Acidic side chains, exposed hydrophobic groups and an open stretch of backbone lie side by side at this site on a Bacillaceae thioesterase. A binder has to cover the greasy parts while finding partners for the polar groups it shields from water. The binder here is a nanobody, numbered sequentially along its chain, as is the target. All structures and effects are computed rather than measured, with each effect obtained by comparing predicted interfaces.

Target sequence: MHEFEVNVRFSETDAFGPINNTSYFIYLEEARMKFFEALDLTTDAQPWSFLLASTNCNFTAQGYFNQLLTIRTSLTKVGTKSCDISHEILCSQTGEIIAKGHAVLVCYNFATQKSEPIPEKMKEKLISEIVLH

Starting nanobody: QVQLVESGGGLAQAGGSLRLSCAASGRTFRLYIIAWFRQPPGKEREFVAAGGRYGFGTYYADSVKGRFTISRDNAKNTVYLQMNSLKPEDTAVYYCAASTNPLGVKAEQFSYWGQGTQVTVSS

Predicted structure:
Amino acid sequence: MHEFEVNVRFSETDAFGPINNTSYFIYLEEARMKFFEALDLTTDAQPWSFLLASTNCNFTAQGYFNQLLTIRTSLTKVGTKSCDISHEILCSQTGEIIAKGHAVLVCYNFATQKSEPIPEKMKEKLISEIVLH
Amino acid sequence: QVQLVESGGGLAQAGGSLRLSCAASGRTFRLYIIAWFRQPPGKEREFVAAGGRYGFGTYYADSVKGRFTISRDNAKNTVYLQMNSLKPEDTAVYYCAASTNPLGVKAEQFSYWGQGTQVTVSS
């Protein structure tokens, strides 16, 4: 599990009110980027990447301007060509759960325009990160 | 929305090097796959290089592979194109472009474009 903190800025809210729904997806993408940076995965130049195949966010409470949010990110499944990521968004001060998110990433070759199996070295590293918490 | 500004173009001799920068604004930068395209004189815009999501993978046109390197600095919201072993054929206006989920490396896959920076390589 990885934690990423973000302070909610004015532009991410509806006129100093609640966080607008699209801002949550930006927070989740940033959290996924930080998650993979923390894994320090190195790849050679290759015509593949992760395609974001699906993502969702379930809102359970309101977040507001100038709150500090903690975003928890966990790898929950590693398939042959894909992996599943879960998120929790919490108020850092109270621990209240504000939203829960999910993403499916697919290993995709942009030259061939096809999904591919996750490279074996990468898959081994990803599986090791599913460690139960 | 993302705004893109290229810099680092100029005049180089054949065999020389240049480093292009693509500065992007805002927190939304992290949503985007950033690619480099170029438009040679009198020709259509063509793909040069792209970086993959979360730092996984890089893609190069065959004409630049082994000579150009794309890299990304997320702390500075900047993508770089290191161009080595320059040839007169590399003369073009270079553009950076952004897309959230491109399915290929064609210009139509990219929604946001910078204004371009001129690179001129003399013999």
């Amino acid at each position: 599990m990885h934690e990423f903190e973000v302070n909610v800025r004015f532009s991410e809210t509806d006129a100093f009110g609640p966080i607008n729904n699209t801002s949550y997806f930006i927070y989740l993408e940033e959290a996924r980027m930080k998650f993979f940076e923390a894994l320090d995965l190195t790849t050679d130049a290759q015509p593949w990447s992760f395609l974001l195949a699906s993502t969702n966010c379930n809102f359970t409470a309101q977040g507001y301007f100038n709150q500090l949010l903690t975003i928890r990110t966990s790898l929950t499944k590693v398939g042959t060509k894909s992996c599943d990521i879960s998120h929790e968004i919490l108020c850092s001060q109270t621990g209240e759960i504000i939203a829960k998110g999910h993403a499916v990433l697919v290993c995709y070759n942009f030259a061939t325009q096809k999904s591919e199996p996750i490279p074996e070295k990468m898959k081994e590293k990803l599986i090791s990160e599913i460690v139960l918490h | 929305q993302v705004q893109l500004v290229e810099s680092g173009g100029g005049l180089a001799q054949a065999g020389g090097s240049l480093r292009l920068s693509c500065a992007a604004s805002g927190r939304t930068f992290r949503l985007y796959i950033i690619a480099w395209f170029r438009q040679p004189p009198g020709k259509e815009r063509e793909f040069v290089a792209a970086g993959g999501r979360y730092g996984f993978g890089t893609y190069y046109a065959d004409s630049v592979k082994g000579r150009f390197t794309i890299s990304r600095d997320n702390a500075k919201n900047t993508v770089y194109l290191q161009m080595n072993s320059l040839k007169p054929e590399d003369t073009a206006v270079y553009y950076c472009a952004a897309s959230t989920n491109p399915l290929g490396v064609k210009a139509e896959q990219f929604s946001y474009w910078g204004q371009g920076t001129q690179v001129t390589v003399s013999s």

Mutations are always in the nanobody. Each variant is built on, and compared with, the best design so far, called the reference.

What does R30S+P102I do? In CDR1, R30 forms a salt bridge with target E30 and rests against M33, while P102 in CDR3 grazes target L51 and F110. The variant ranks worse. Serine lies against target E29, E30 and M33, and isoleucine only brushes L51. In CDR2, nanobody R53 and F56 lose hydrogen bonds to target F50 and S49, respectively. That disturbance may matter, but neither mutation can be singled out.

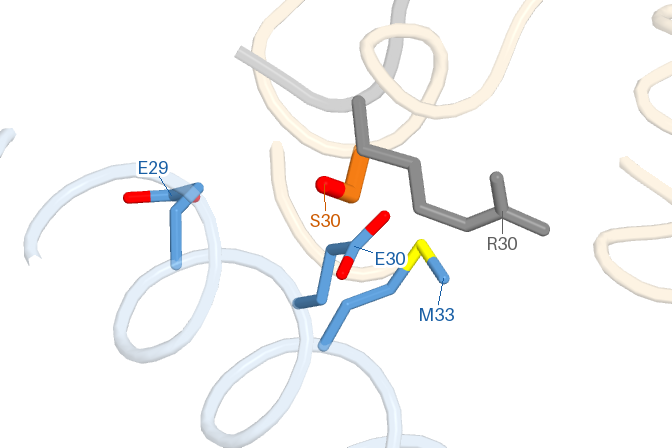
R30S beside target E29, E30 and M33, with the old side chain gray, the new one orange and target residues blue. Here and below, any dashes link polar atoms that lie close in one sampled model; a bond that most other predictions lack is treated as absent in the text.

How does G52Y fare in CDR2, where the glycine just reaches target S49? It is predicted to impair binding. Tyrosine contacts target S49 and F110, but the neighbouring nanobody R53 loses its hydrogen bonds to S49 and F50. The ring probably pushes the loop off this strand.

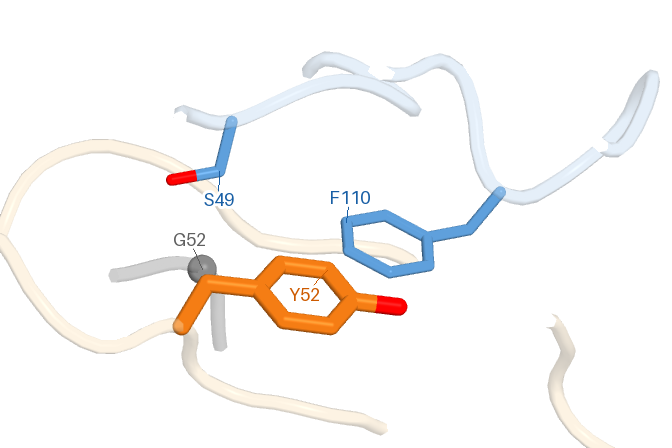
G52Y with target S49 and F110.

What happens with R30G, at the arginine that pairs with target E30 and leans on M33? The modelled interaction gets stronger, and this becomes the reference. Glycine hardly contacts target E29 and M33, while nanobody R27 gains a hydrogen bond to the backbone of target N7. Several other contacts disappear, so the gain is not easily explained. CDR1 may settle better without the long side chain, even at the cost of a salt bridge.

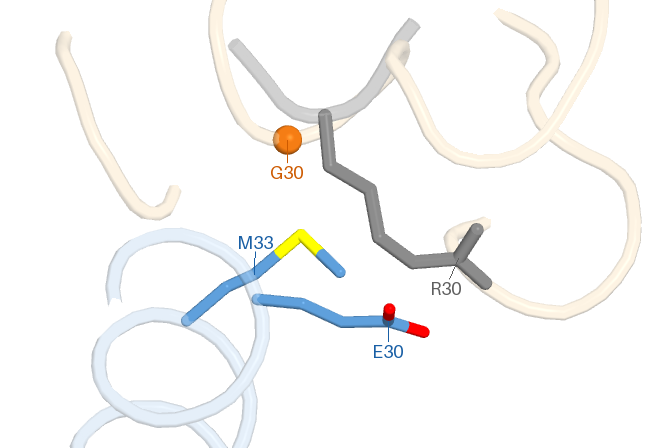
R30G with target E30 and M33.

What comes of G30S+F56L+T58S? G30 has only slight contact, F56 sits among target F36, L41, W48, F50 and M122, and T58 makes a backbone-to-backbone hydrogen bond with target Q46. The result is a predicted gain, and all three mutations are kept. S30 meets target E29, E30 and M33 and hydrogen-bonds to the E30 backbone. L56 retains the hydrophobic pocket except for M122, and S58 retains the Q46 bond. A small polar residue at 30 and an aliphatic one at 56 plausibly fit well, though the credit is shared.

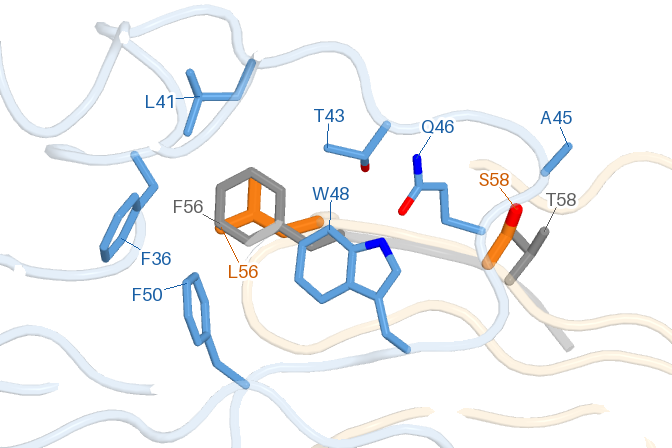
F56L and T58S with target F36, L41, Q46, W48 and F50.

How does the interface respond to L56P+L103F? L56 occupies that pocket, and L103 in CDR3 lies against target Y108 and hydrogen-bonds to it through the backbone. This variant ranks far worse. It cannot be placed reliably on the target, so its contacts are unknown. Proline could distort CDR2 and underfill the pocket, or phenylalanine could crowd Y108.

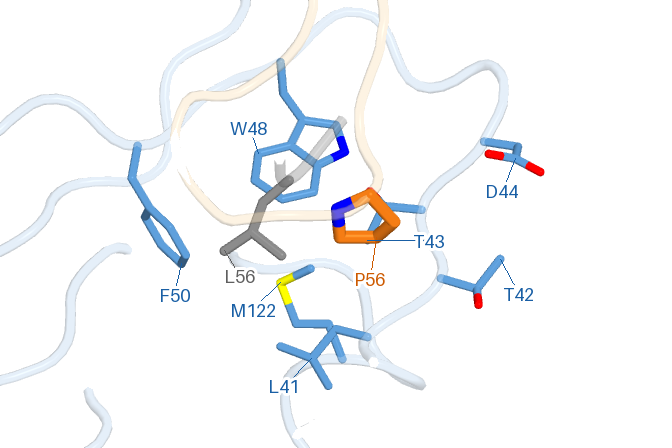
L56P, laid onto the earlier design's pose, with target L41, W48, F50 and M122.

What is the effect of R53W? The arginine forms a salt bridge with target E29, hydrogen-bonds to S49 and the F50 backbone, and lies along F50. The mutation brings a large predicted loss. Tryptophan touches target E29, F50 and L51 and keeps the backbone bond to S49, but lacks the salt bridge and the F50 hydrogen bond. Added hydrophobic surface apparently cannot replace a charged partner for E29.

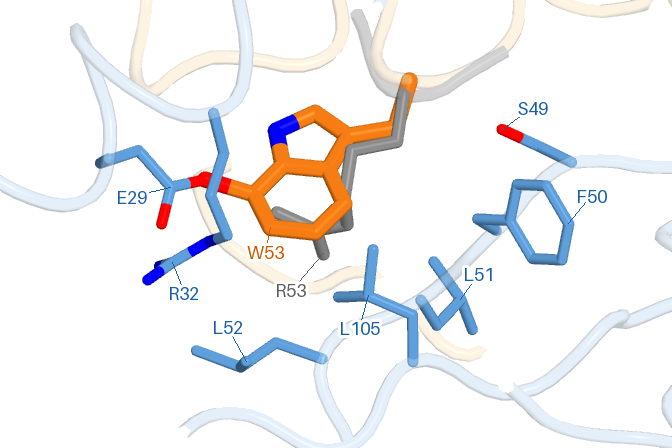
R53W with target E29, S49, F50 and L51.

Where does F29L+Y54W+L103S lead? Nanobody F29 touches target M33, and L103 rests on target Y108. Y54 hydrogen-bonds to target E29 and R32 while its ring lies against the helix that carries them. The variant is predicted to bind much more weakly. L29 has no lasting contact, S103 keeps only the backbone bond to Y108, and W54 covers the same residues but loses the R32 hydrogen bond. Each mutation gives something up, so any could contribute.

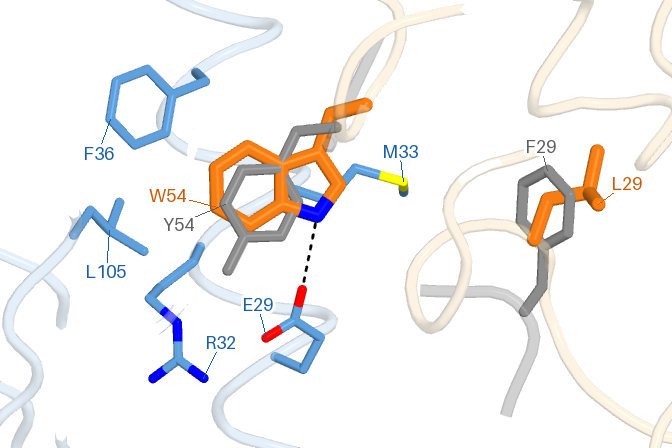
Y54W and F29L with target E29, R32, M33 and F36.

What about F29E+S30E, when both old residues touch target M33 and the serine also meets target E29 and E30? The modelled interaction gets much weaker. The new glutamate at 29 lies against target I26 and E29, the one at 30 makes no consistent contact, and nanobody R27 loses its bond to target N7. Repulsion from an already acidic helix is a likely cause.

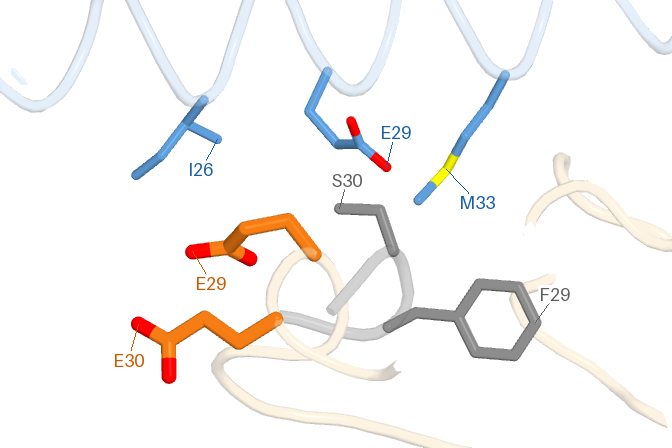
S30E and F29E with target I26, E29 and M33, with the old binder laid onto the new pose.

How does L56I+Q109N compare? L56 contacts target F36, L41, W48 and F50, whereas Q109 in CDR3 has no persistent partner. The pair is predicted to improve binding and becomes the reference. Isoleucine keeps those pocket contacts and also reaches target M122, while N109 stays out of contact. A better fit from isoleucine's branching is the natural inference, although an indirect effect of N109 cannot be excluded.

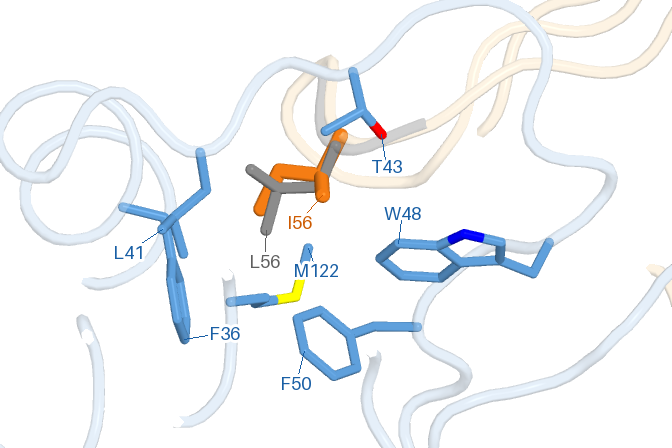
L56I with target F36, L41, W48, F50 and M122.

What follows from R27N+R53L+Y54K? R27 forms salt bridges with target E12 and E30, R53 pairs with target E29, and Y54 hydrogen-bonds to E29 and R32. The predicted loss is large, and no trustworthy binding arrangement emerges. Removing both arginines and the ring probably strips away too much complementarity to the acidic face, though their separate contributions are hidden.

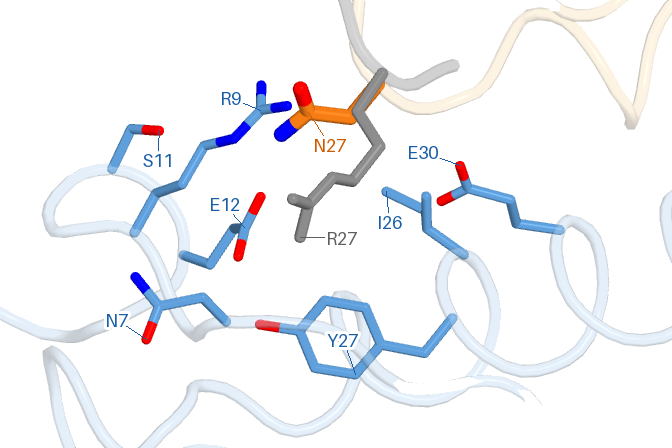
R27N, laid onto the earlier design's pose, with target N7, R9, E12 and E30.

What does L31F+R53Q change? L31 lies against target I26 and E29, and R53 links E29 with the strand at S49 and F50. Binding is predicted to be much weaker. F31 touches the same residues as leucine. Q53 hydrogen-bonds to E29 and keeps the S49 bond, but has neither a salt bridge nor contact with F50. As with tryptophan, a neutral residue at 53 seems a poor substitute, though F31 may add to the loss.

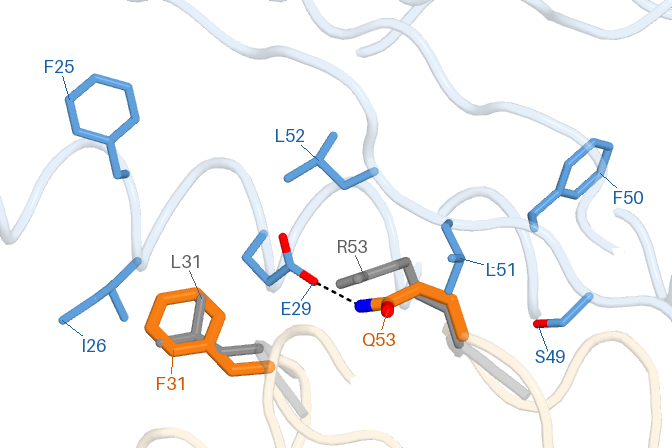
R53Q and L31F with target I26, E29, S49 and F50.

How does S30G+P102T turn out? S30 hydrogen-bonds to the target E30 backbone and touches E29 and M33, while P102 skims target L51, Y108 and F110. It ranks far worse. Glycine loses the hydrogen bond, threonine only grazes Y108 and F110, and nanobody L31 leaves target I26. Since glycine at 30 served in an earlier reference, lost proline rigidity in CDR3 may also matter. Both variants that replace P102 lose ground, but neither isolates it.

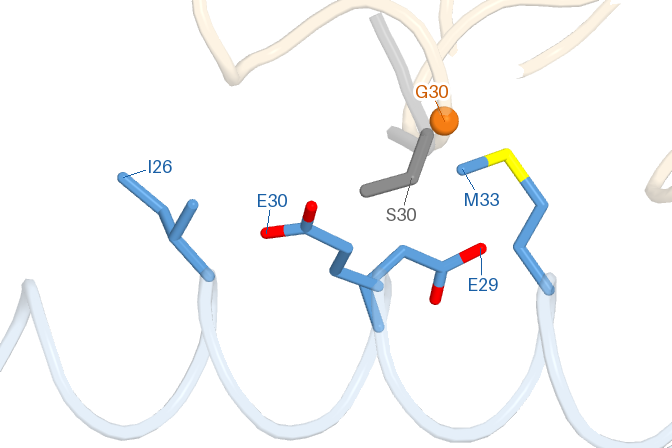
S30G with target I26, E29, E30 and M33.

What results from I33T, at a CDR1 residue that rests on target F110? This mutation is predicted to impair binding. Threonine makes no stable contact with the target. Being shorter and more polar, it presumably leaves the aromatic ring less well covered.

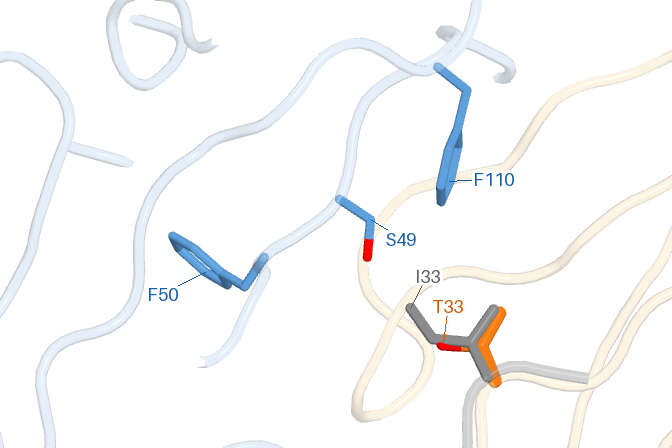
I33T with target S49, F50 and F110.

How does L31F+G104L rank, given that L31 meets target I26 and E29 and G104 in CDR3 just brushes target Q113? It ranks worse. F31 additionally reaches target F25 and L104 lies against Q113, but nanobody R27 loses its hydrogen bond to target N7. The extra bulk may shift the loops, in which case more contact does not mean a better fit.

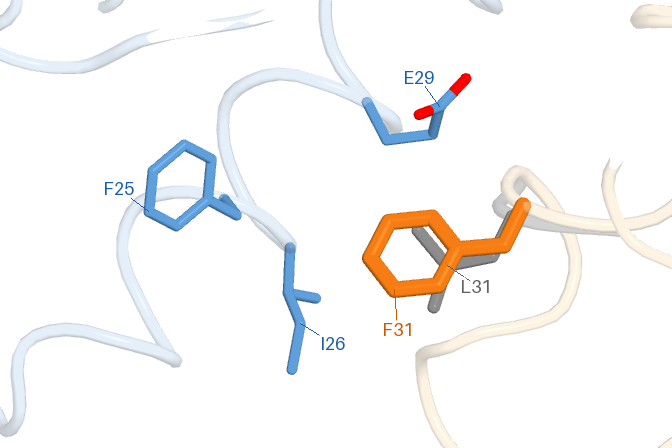
L31F with target F25, I26 and E29.

What does N101D do in CDR3, where asparagine touches target L51 and L52 and hydrogen-bonds to the L52 backbone? The modelled interaction gets weaker. Aspartate keeps a backbone hydrogen bond and the L51 contact, but no longer nestles against L52. Shielding a negative charge from water beside these leucines probably costs more than shielding a neutral amide.

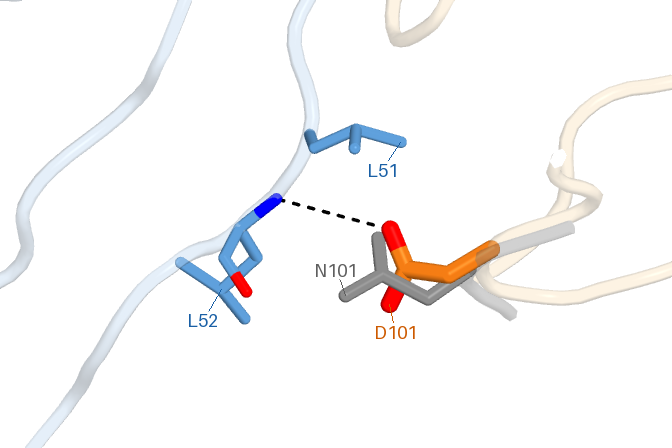
N101D with target L51 and L52.

What is the outcome of Y54N? The tyrosine hydrogen-bonds to target E29 and R32, with its ring against M33 and F36. This single mutation gives a large predicted loss, and the nanobody's position on the target becomes uncertain. Asparagine can form hydrogen bonds, but it likely lacks the reach and flat surface that let tyrosine serve polar and hydrophobic neighbours at once.

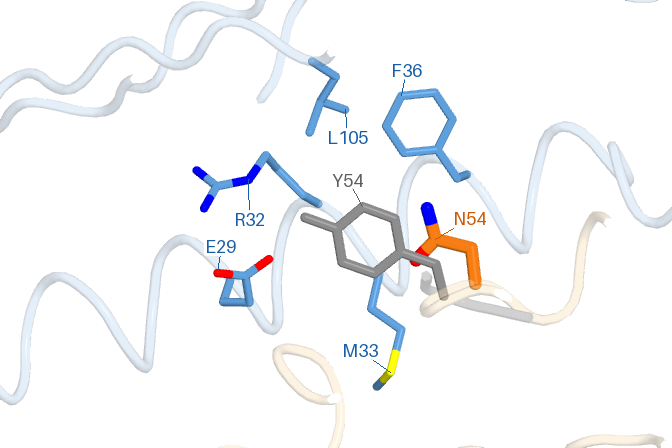
Y54N, laid onto the earlier design's pose, with target E29, R32, M33 and F36.

How does S58L+Y59D affect CDR2? S58 makes the backbone bond with target Q46, and Y59 lies against target P47, F110 and A111. The variant is predicted to bind far more weakly. L58 preserves the Q46 bond, whereas D59 has only glancing contact with P47 and F110. Trading a ring for a short acid on this nonpolar patch is the likelier cause, though it is not tested alone.

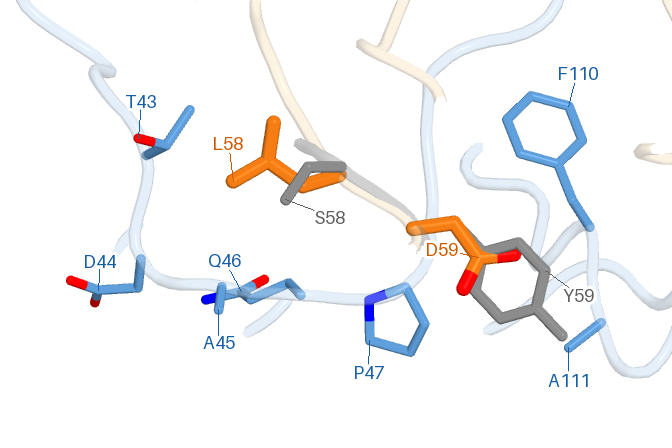
S58L and Y59D with target Q46, P47, F110 and A111.

What happens with I56Y, where isoleucine sits among target F36, L41, W48, F50 and M122? The outcome is a predicted loss. Tyrosine hydrogen-bonds to the backbone of F36 and L41 and still touches W48, but loses F50 and M122. Its hydroxyl may steer the ring away from part of the pocket, trading hydrophobic fit for polar contacts.

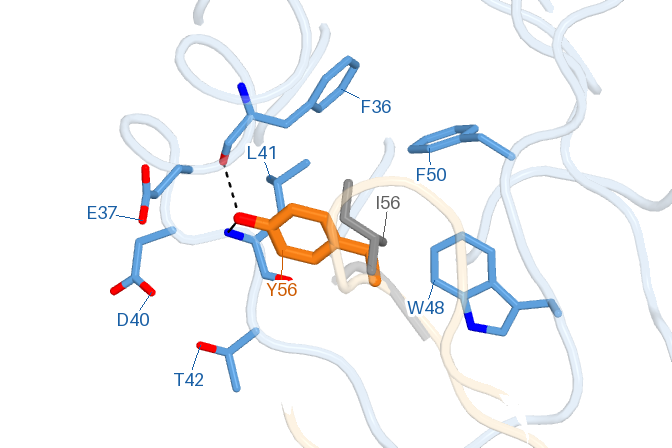
I56Y with target F36, L41, W48 and F50.

The best design overall is the reference reached with L56I+Q109N. It differs from the start by R30S+F56I+T58S+Q109N, ranks far better, and has a confidently predicted interface.

Final nanobody: QVQLVESGGGLAQAGGSLRLSCAASGRTFSLYIIAWFRQPPGKEREFVAAGGRYGIGSYYADSVKGRFTISRDNAKNTVYLQMNSLKPEDTAVYYCAASTNPLGVKAENFSYWGQGTQVTVSS

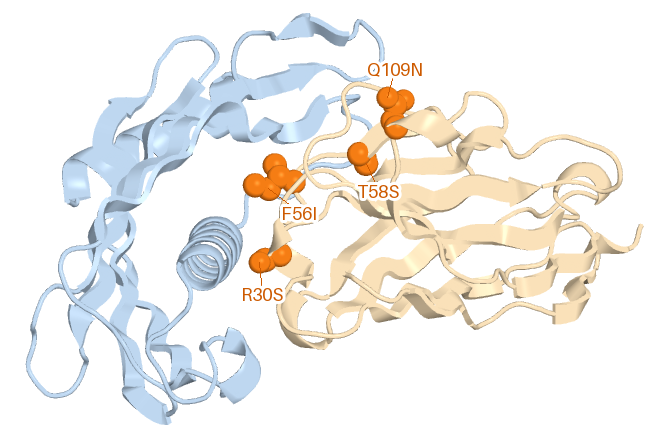
The whole final complex, with the target pale blue, the binder pale orange and the side chains that differ from the start as orange spheres.

For this target, the predictions favor an interface centred on CDR2. Position 53 suits arginine, which pairs with target E29 and bonds to the strand at S49 and F50. Position 54 suits tyrosine, which bridges target E29 and R32 while covering nonpolar helix surface. Position 56 does best as isoleucine in the pocket of target F36, L41, W48, F50 and M122, and glycine at 52 seems to leave the loop room to approach.

Around that core, the predictions favor hydrophobic cover for target F110 from I33 and Y59, a neutral N101 beside target L51 and L52, and a small residue such as serine at 30. With less certainty, because they change only alongside other mutations, R27 opposite target E12 and E30, F29, L31, P102 and L103 are worth keeping. The changes to avoid are acids facing the acidic helix or the nonpolar patches, neutral residues at 53, proline or tyrosine at 56, and bulk that displaces existing hydrogen bonds.